# A minibinder on chorismate mutase

The starting design is an 85-residue helical minibinder that lays its first two helices against a bacterial chorismate mutase. The structures and binding changes described here are computed predictions, not laboratory observations.

Target sequence: MKNAAACENMEEIREEIDQLDKQVISLIGQRFKYVQAAAKFKKDETSVKAPERFKSMLEKRREWAINEGLSPDAVEKMFRDLVNYFISEELKAWKKEGSA

Starting design: SARNATILSKFDFASENDDDKFIKFLEDLGDYYEKNRARILSLVKRLKRAKETMSPEEMKKYKKTFSKAFRKVLEEIIKEDEAAQ

In silico complex, binder last:
Amino acid sequence: MKNAAACENMEEIREEIDQLDKQVISLIGQRFKYVQAAAKFKKDETSVKAPERFKSMLEKRREWAINEGLSPDAVEKMFRDLVNYFISEELKAWKKEGSA
Amino acid sequence: SARNATILSKFDFASENDDDKFIKFLEDLGDYYEKNRARILSLVKRLKRAKETMSPEEMKKYKKTFSKAFRKVLEEIIKEDEAAQ
Repeated sequence: MKNAAACENMEEIREEIDQLDKQVISLIGQRFKYVQAAAKFKKDETSVKAPERFKSMLEKRREWAINEGLSPDAVEKMFRDLVNYFISEELKAWKKEGSA
Repeated sequence: SARNATILSKFDFASENDDDKFIKFLEDLGDYYEKNRARILSLVKRLKRAKETMSPEEMKKYKKTFSKAFRKVLEEIIKEDEAAQ
């Protein structure tokens, strides 16, 4: 992978960004597999602990955003949107399993 | 069940979403809990009407009260679902 400063034209920049985006999408897909696998362990979780865990998760992403020179507000919103997408997909999958 | 517990946890997360995303999640719950679809969608209509008529400040207060009441309804629906399993 070529450093951003080493790119000589827009074609090289676009190629490197495309490669990065493919890796980001791959990691999102992997994350979803772990989210799906986690569902079987949630019987033991009380309703009081769940809101605290979401808050802690998002706070860590805010900290990681700062370390990368990114807006913590923007990254938090991105992860909130990602979690909402996963929730919608899980509900759809579970409904299909029940109706099959 | 593990799915029902997961849904309750996701409700708590979704109640902190913006109003449109919260409403979408509640509609998805209506599709998932088919035996209680009419009950769920009736409550969602109340939330939609509130969103159309209230100021943003009034809506924040209403949404907190709505979310507490809905959570109790969801807990009842979950109990019914688990009893039927």

Binder helix 1 runs from the target's Lys40, Lys42 and Trp94 toward its Phe54 and Arg80, placing Phe13 on a largely nonpolar surface around the target's Ile87. Helix 2 rests Phe25 and Tyr32 on the target's Leu91, and salt bridges line the edges. Each mutant is made from, and compared with, the best design so far, called the working design.

## The Leu91 patch, the Arg80 edge and the binder's body

Binder Phe25 lies against the target's Ile87 and Leu91. Does the F25H mutant hold on more tightly? Seemingly not: its predicted grip loosens greatly, and no reliable bound arrangement emerges. A smaller, more polar ring may cover these greasy side chains too poorly in this design.

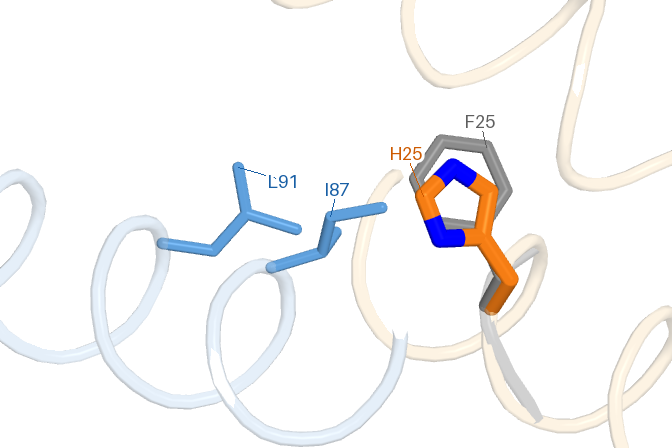
F25H, overlaid on the earlier pose by Ile87 and Leu91, with the old side chain gray, the new one orange and target residues blue. Here and below, any dashes link polar atoms that lie close in one sampled model; a bond that most other predictions lack is treated as absent in the text.

Binder Ala69, in helix 4, has no lasting contact with the target. Is A69F positive, negative or null for affinity? Strongly negative, by prediction, with no dependable placement on the target. The contacts do not explain this.

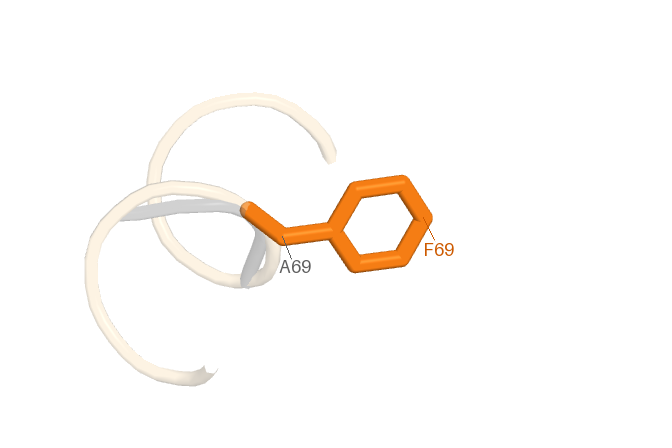
A69F, overlaid on the earlier pose, with no target residue near enough to draw.

Binder Glu16, in helix 1, only grazes the target's Arg80. Might E16S make a weaker binder? Not weaker; it is predicted to be stronger. Ser16 hydrogen-bonds to Arg80, while binder Lys10 gains packing on the target's Trp94 and binder Lys24 bonds to its Ser88. A short hydroxyl probably fits here better than a long carboxylate, despite the opposite charges of glutamate and arginine. E16S enters the working design.

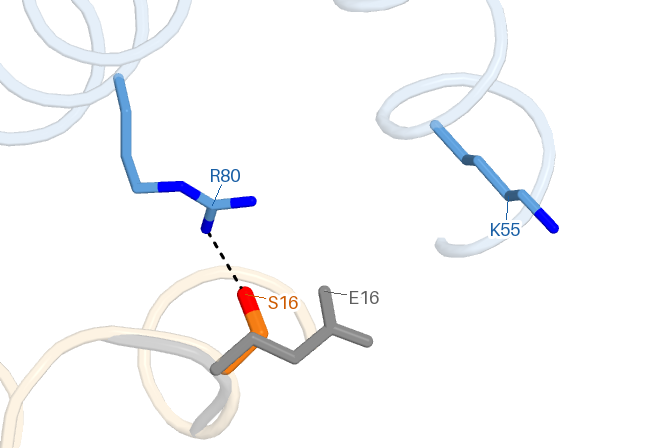
E16S beside the target's Lys55 and Arg80.

Binder Val44, in helix 3, makes no regular contact with the target. Does V44A tighten the hold? Apparently not: the modelled grip is far looser, and the binder's position becomes uncertain. Trimming the valine may weaken the binder's own helical packing.

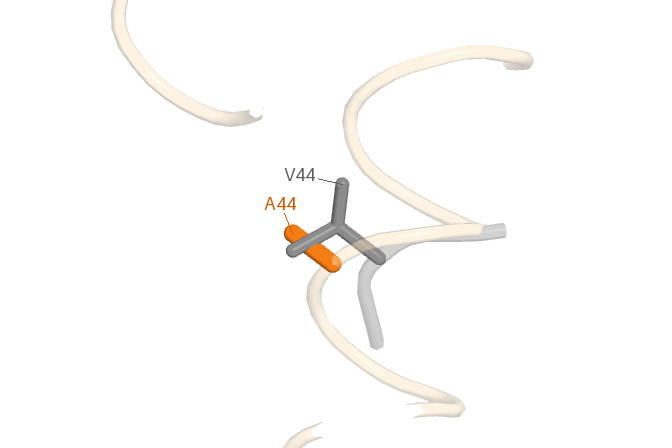
V44A, overlaid on the earlier pose, with no target residue close by.

## Helix 1 and the surface around Ile87

Binder Arg3 lies on the target's Trp94, bonds to its backbone and forms a salt bridge with Glu97. Binder Phe13 nestles among the target's Phe54, Arg80, Val83 and Ile87. How would you rate R3W with F13W? Very negative for predicted affinity, with no convincing complex. Tryptophan cannot make the salt bridge and may crowd the Phe13 site, but either change could be responsible.

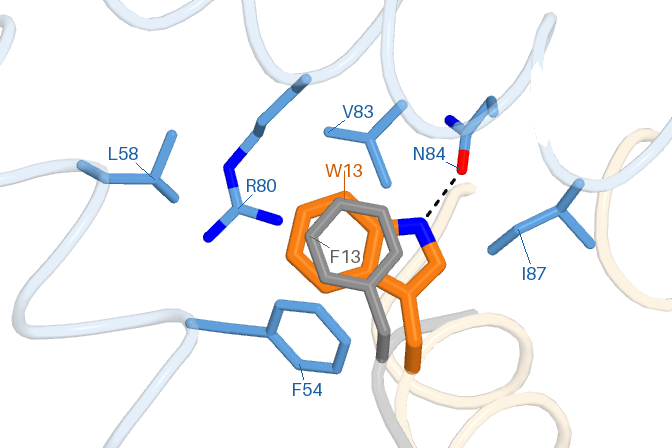
F13W among the target's Phe54, Leu58, Arg80, Val83, Asn84 and Ile87.

Binder Lys10 rests on the target's Ile87 and Trp94 and pairs with its Glu90. Would K10Y weaken binding? On the contrary, predicted binding is much stronger. Tyr10 packs against the target's Phe54, Ile87 and Glu90, and hydrogen-bonds to Glu90. The ring seems to cover nonpolar surface while its hydroxyl keeps the acid partnered, outweighing the lost salt bridge and the lost bond from binder Lys24 to target Ser88. K10Y is kept.

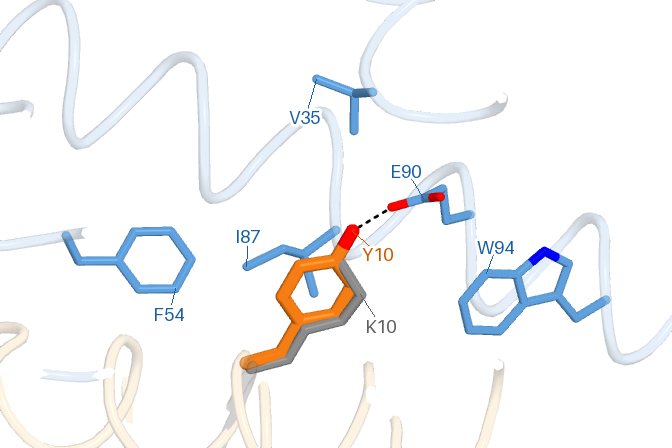
K10Y with the target's Val35, Phe54, Ile87, Glu90 and Trp94.

Binder Ala14 has no consistent target partner, and Phe25 still covers the target's Ile87 and Leu91. Does A14M with F25H grip more tightly? Seemingly not; the computed grip loosens. Met14 reaches the target's Asn84 and Ile87, but His25 only brushes its patch. Binder Asn17 loses a bond to target Arg80, and binder Asp31 and Glu34 lose their polar links to target Lys95. The added packing apparently does not repay these losses.

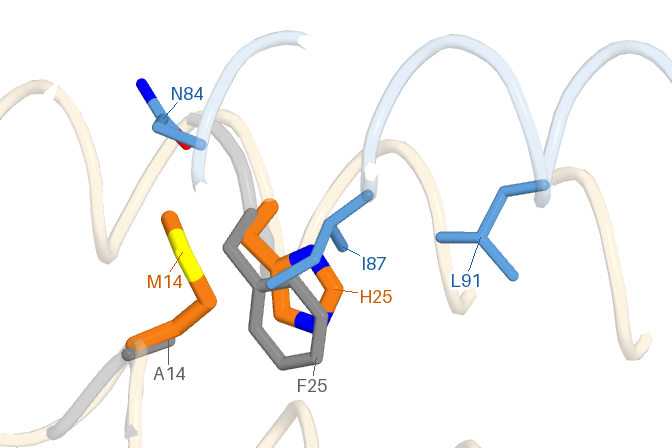
A14M and F25H near the target's Asn84, Ile87 and Leu91.

Binder Tyr10 now touches the target's Phe54, Ile87 and Glu90. Is Y10R positive, negative or null? Sharply negative, the prediction says. Arg10 restores a salt bridge to Glu90 and still meets Ile87, but it leaves Phe54 and brings positive charge near the target's Lys42. Like lysine, arginine seems to suit this site less than an aromatic ring does.

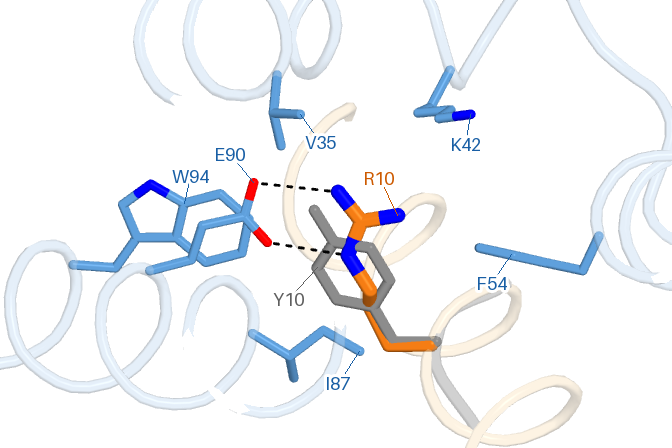
Y10R with the target's Val35, Lys42, Phe54, Ile87, Glu90 and Trp94.

## Helix 2 and the helices behind the interface

Binder Ala69 remains out of steady contact with the target. Does A69F make a weaker binder now that Ser16 and Tyr10 are present? Not weaker, just about equivalent in predicted strength. Phe69 finds no target partner either, and is not adopted. Perhaps the improved interface tolerates a disturbance that the starting design could not.

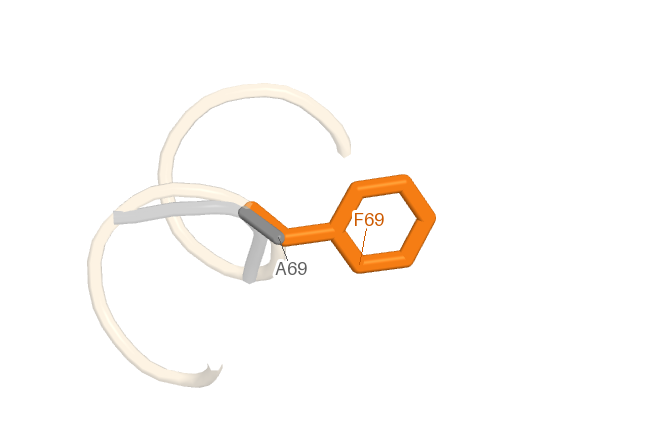
A69F, with no target residue within drawing distance.

Binder Lys24, in helix 2, now just skims the target's Ser88. Does K24E hold on more tightly? Seemingly not; its modelled grip stays similar, and the change is left behind. Glu24 has no lasting contact, and binder Lys21 loses both its salt bridge to target Asp81 and its unfavorable closeness to target Lys77. Those effects may roughly cancel.

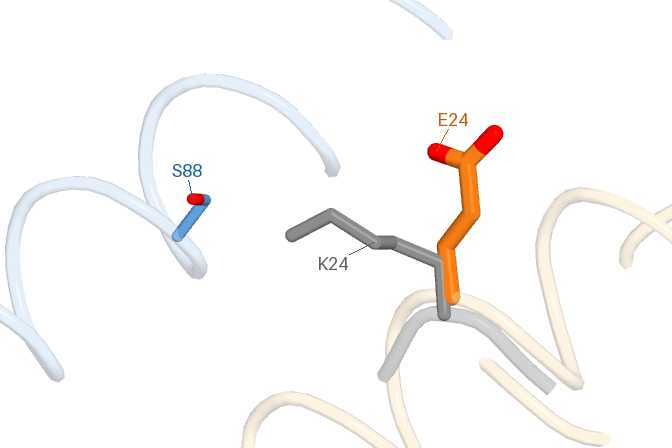
K24E beside the target's Ser88.

Binder Phe25 packs against the target's Ile87 and Leu91, while Thr53, in helix 3, has no steady partner there. What is your rating for F25H with T53K? Positive for affinity, according to the prediction. His25 touches its patch only lightly, Lys53 stays out of regular contact, and binder Asp28 gains a hydrogen bond to the target's Ser88. That bond may help, but the contacts do not clearly explain why histidine fares better here than before, and neither change can take the credit alone. Both join the working design.

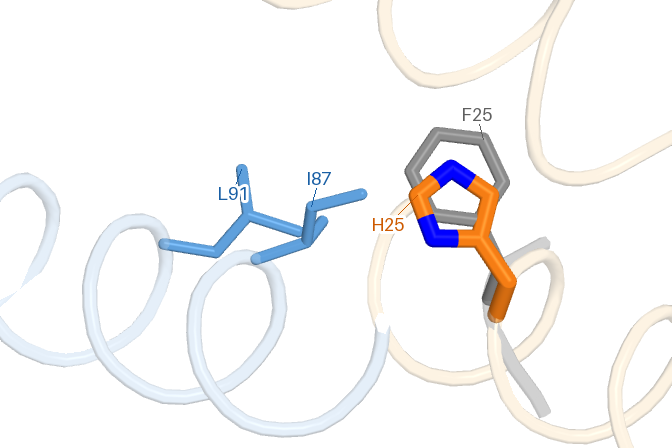
F25H against the target's Ile87 and Leu91.

Binder Asp28 bonds to the target's Ser88, and Asp31 is linked to its Lys95 by a backbone hydrogen bond. Might D28Y with D31E weaken binding? Yes, and the predicted loss is large. Tyr28 lies on the target's Leu91 and Lys92, but Glu31 scarcely reaches Lys95. Binder Tyr32 loses its packing on Leu91, and binder Glu34 its packing on Lys95. The pair seems to buy new contact at the cost of established ones.

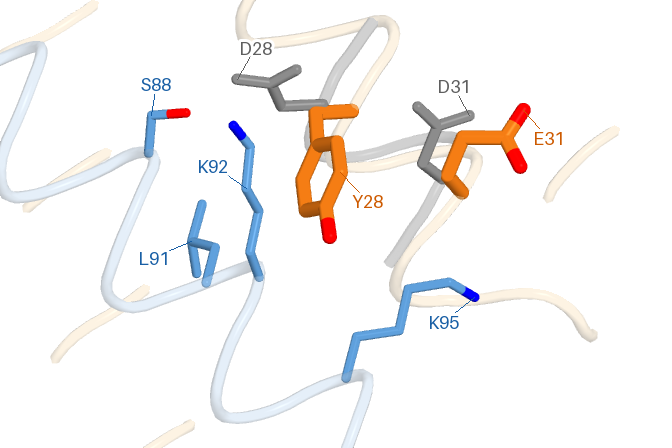
D28Y and D31E with the target's Ser88, Leu91, Lys92 and Lys95.

Binder Tyr32 sits against the target's Leu91, Trp94 and Lys95, and Glu34, in the following loop, rests on Lys95 and forms a salt bridge with it. Does Y32F with E34K tighten the grip? Apparently not: predicted binding falls steeply, with no trustworthy bound position. Facing lysine with lysine is a plausible cause, though the missing tyrosine hydroxyl may also matter.

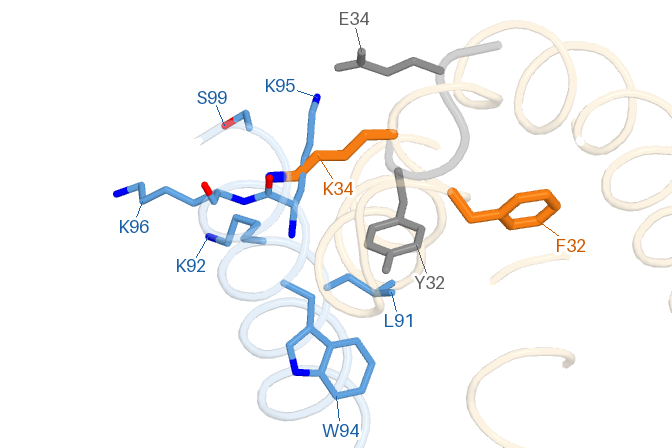
Y32F and E34K, overlaid on the earlier pose near the target's Leu91, Trp94 and Lys95.

## Along helix 1 and its neighbors

Binder Ala2 touches the target's Lys40, and Arg71, in helix 4, hydrogen-bonds to its Ser47. Is A2W with R71H positive, negative or null? Heavily negative for computed affinity. Trp2 spreads over the target's Ala39 and Lys40, but His71 loses the Ser47 bond, the binder shifts, and its Tyr10 stops packing on target Glu90. Either the added bulk or the shortened reach could have unseated it.

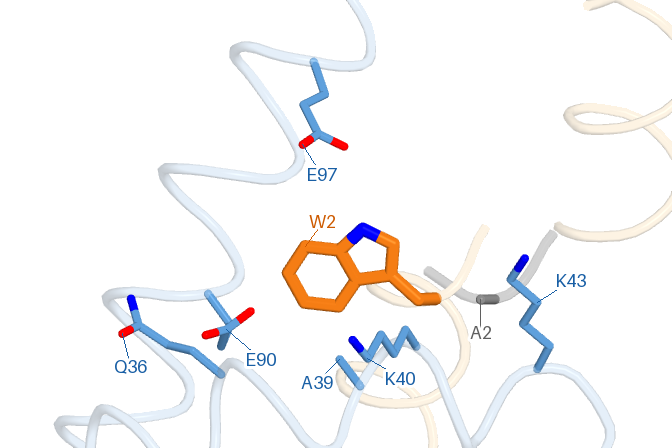
A2W near the target's Ala39, Lys40 and Lys43.

Binder Asp12 leans on the target's Pro51. Would D12L give a weaker binder? Yes, a much weaker one by prediction, with no settled placement. Leucine might seem a natural partner for proline, and the contacts leave the result unexplained; perhaps this edge prefers a small polar group.

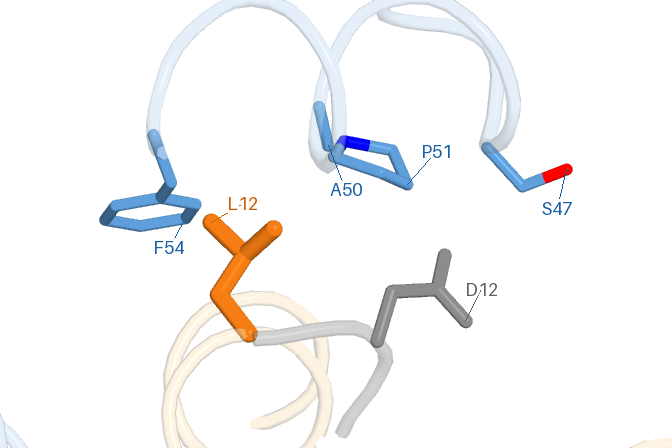
D12L, overlaid on the earlier pose beside the target's Ser47, Ala50, Pro51 and Phe54.

Binder Tyr10 engages the target's Phe54, Ile87 and Glu90, and Tyr32 its Leu91, Trp94 and Lys95. Does Y10D with Y32V hold more tightly? Seemingly not; the expected grip is far looser, and no credible complex forms. Both rings are gone and an acid is placed toward Glu90, any of which could contribute.

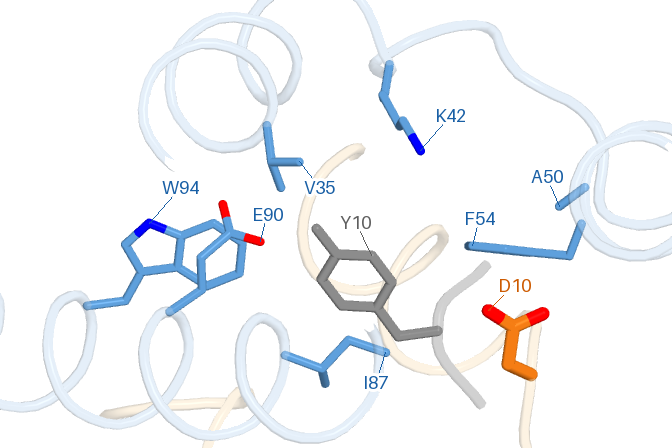
Y10D, overlaid on the earlier pose near the target's Phe54, Ile87 and Glu90.

Binder Asn17, in the loop after helix 1, hydrogen-bonds to the target's Arg80 and Asn84. How would you rate N17G? Strongly negative for predicted affinity, leaving the binding arrangement in doubt. Glycine has no side chain to offer those partners and probably makes the loop more flexible.

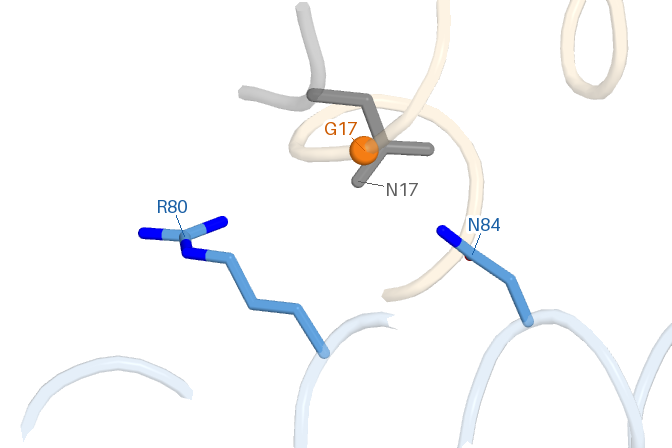
N17G by the target's Arg80 and Asn84.

Binder Thr6 fits against the target's Lys42 and Trp94. Might T6M weaken binding? Yes, greatly, in the prediction, and the binder finds no dependable seat. Methionine may be too long for a space that compact threonine fills.

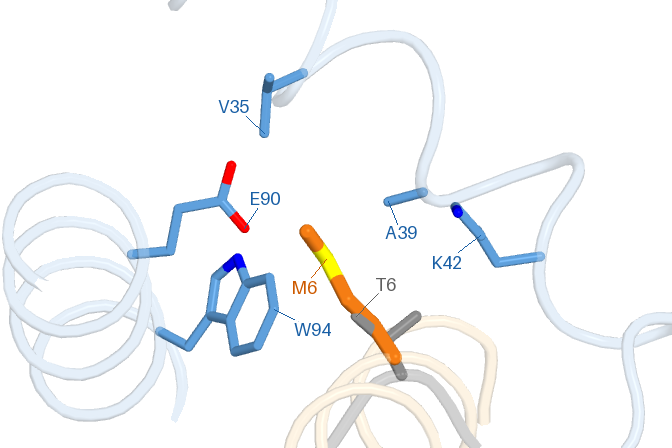
T6M among the target's Val35, Ala39, Lys42, Glu90 and Trp94.

Binder Ala5 lightly brushes the target's loop residues Lys42 and Lys43. Does A5R hold on more tightly? Seemingly not; its computed grip loosens a great deal. Yet Arg5 packs on Lys43 and bonds to its backbone, and binder Arg71 gains packing on target Ser47. Extra positive charge beside these lysines may cost more than the new contacts return.

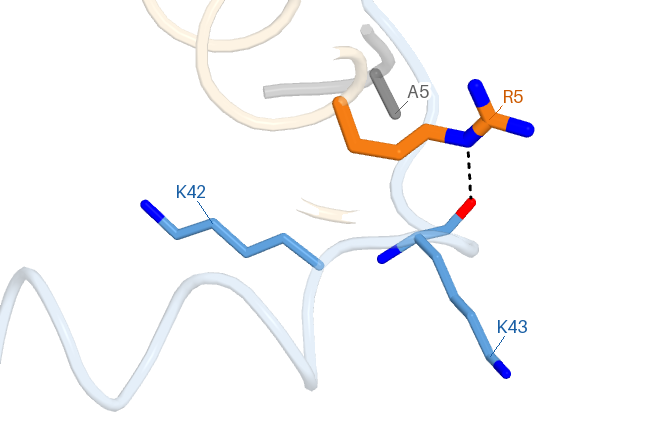
A5R next to the target's Lys42 and Lys43.

## The interface as a whole

The best design carries K10Y, E16S, F25H and T53K. It is predicted to bind far better than the starting design, through a confidently modelled interface.

Final design: SARNATILSYFDFASSNDDDKFIKHLEDLGDYYEKNRARILSLVKRLKRAKEKMSPEEMKKYKKTFSKAFRKVLEEIIKEDEAAQ

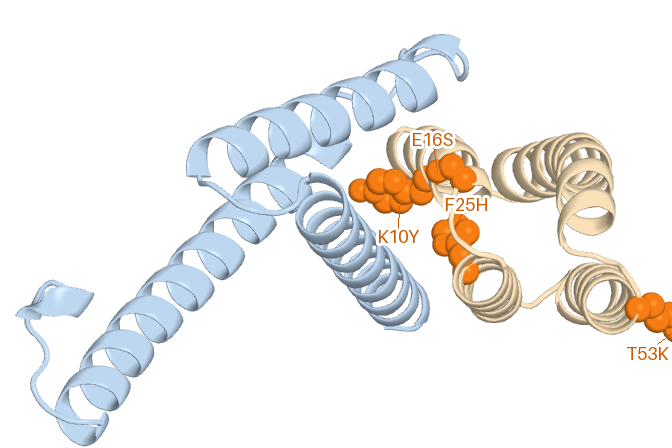
The final complex, with the target pale blue, the binder pale orange and the side chains that differ from the start as orange spheres.

What does this target want? The predictions favor aromatic cover of its nonpolar surface, with polar partners at the edges. The clearest case is binder Tyr10, which reaches the target's Phe54 and Ile87 while bonding to Glu90, and outperforms both lysine and arginine. Binder Phe13 shares that surface, and Ile7 and Tyr32 cover the target's Leu91 and Trp94, though none of them was changed alone.

At the edges, the predictions favor short hydrogen-bonding side chains, Ser16 and Asn17, toward the target's Arg80 and Asn84, along with compact Thr6 and Asp12. The best design also pairs its Arg3 with target Glu97, Asp28 with Ser88, Asp31 and Glu34 with Lys95, and Arg71 with Ser47; these were altered only in combinations. Binder position 25 depends on context, with histidine favored only alongside Lys53 in an already improved design.

The predictions discourage added positive charge near the target's Lys42 and Lys43, extra bulk at the start of binder helix 1, and trimming binder Val44, even though it lies off the interface. New contacts alone are a poor guide, since several mutants gain them and are still predicted to bind less well.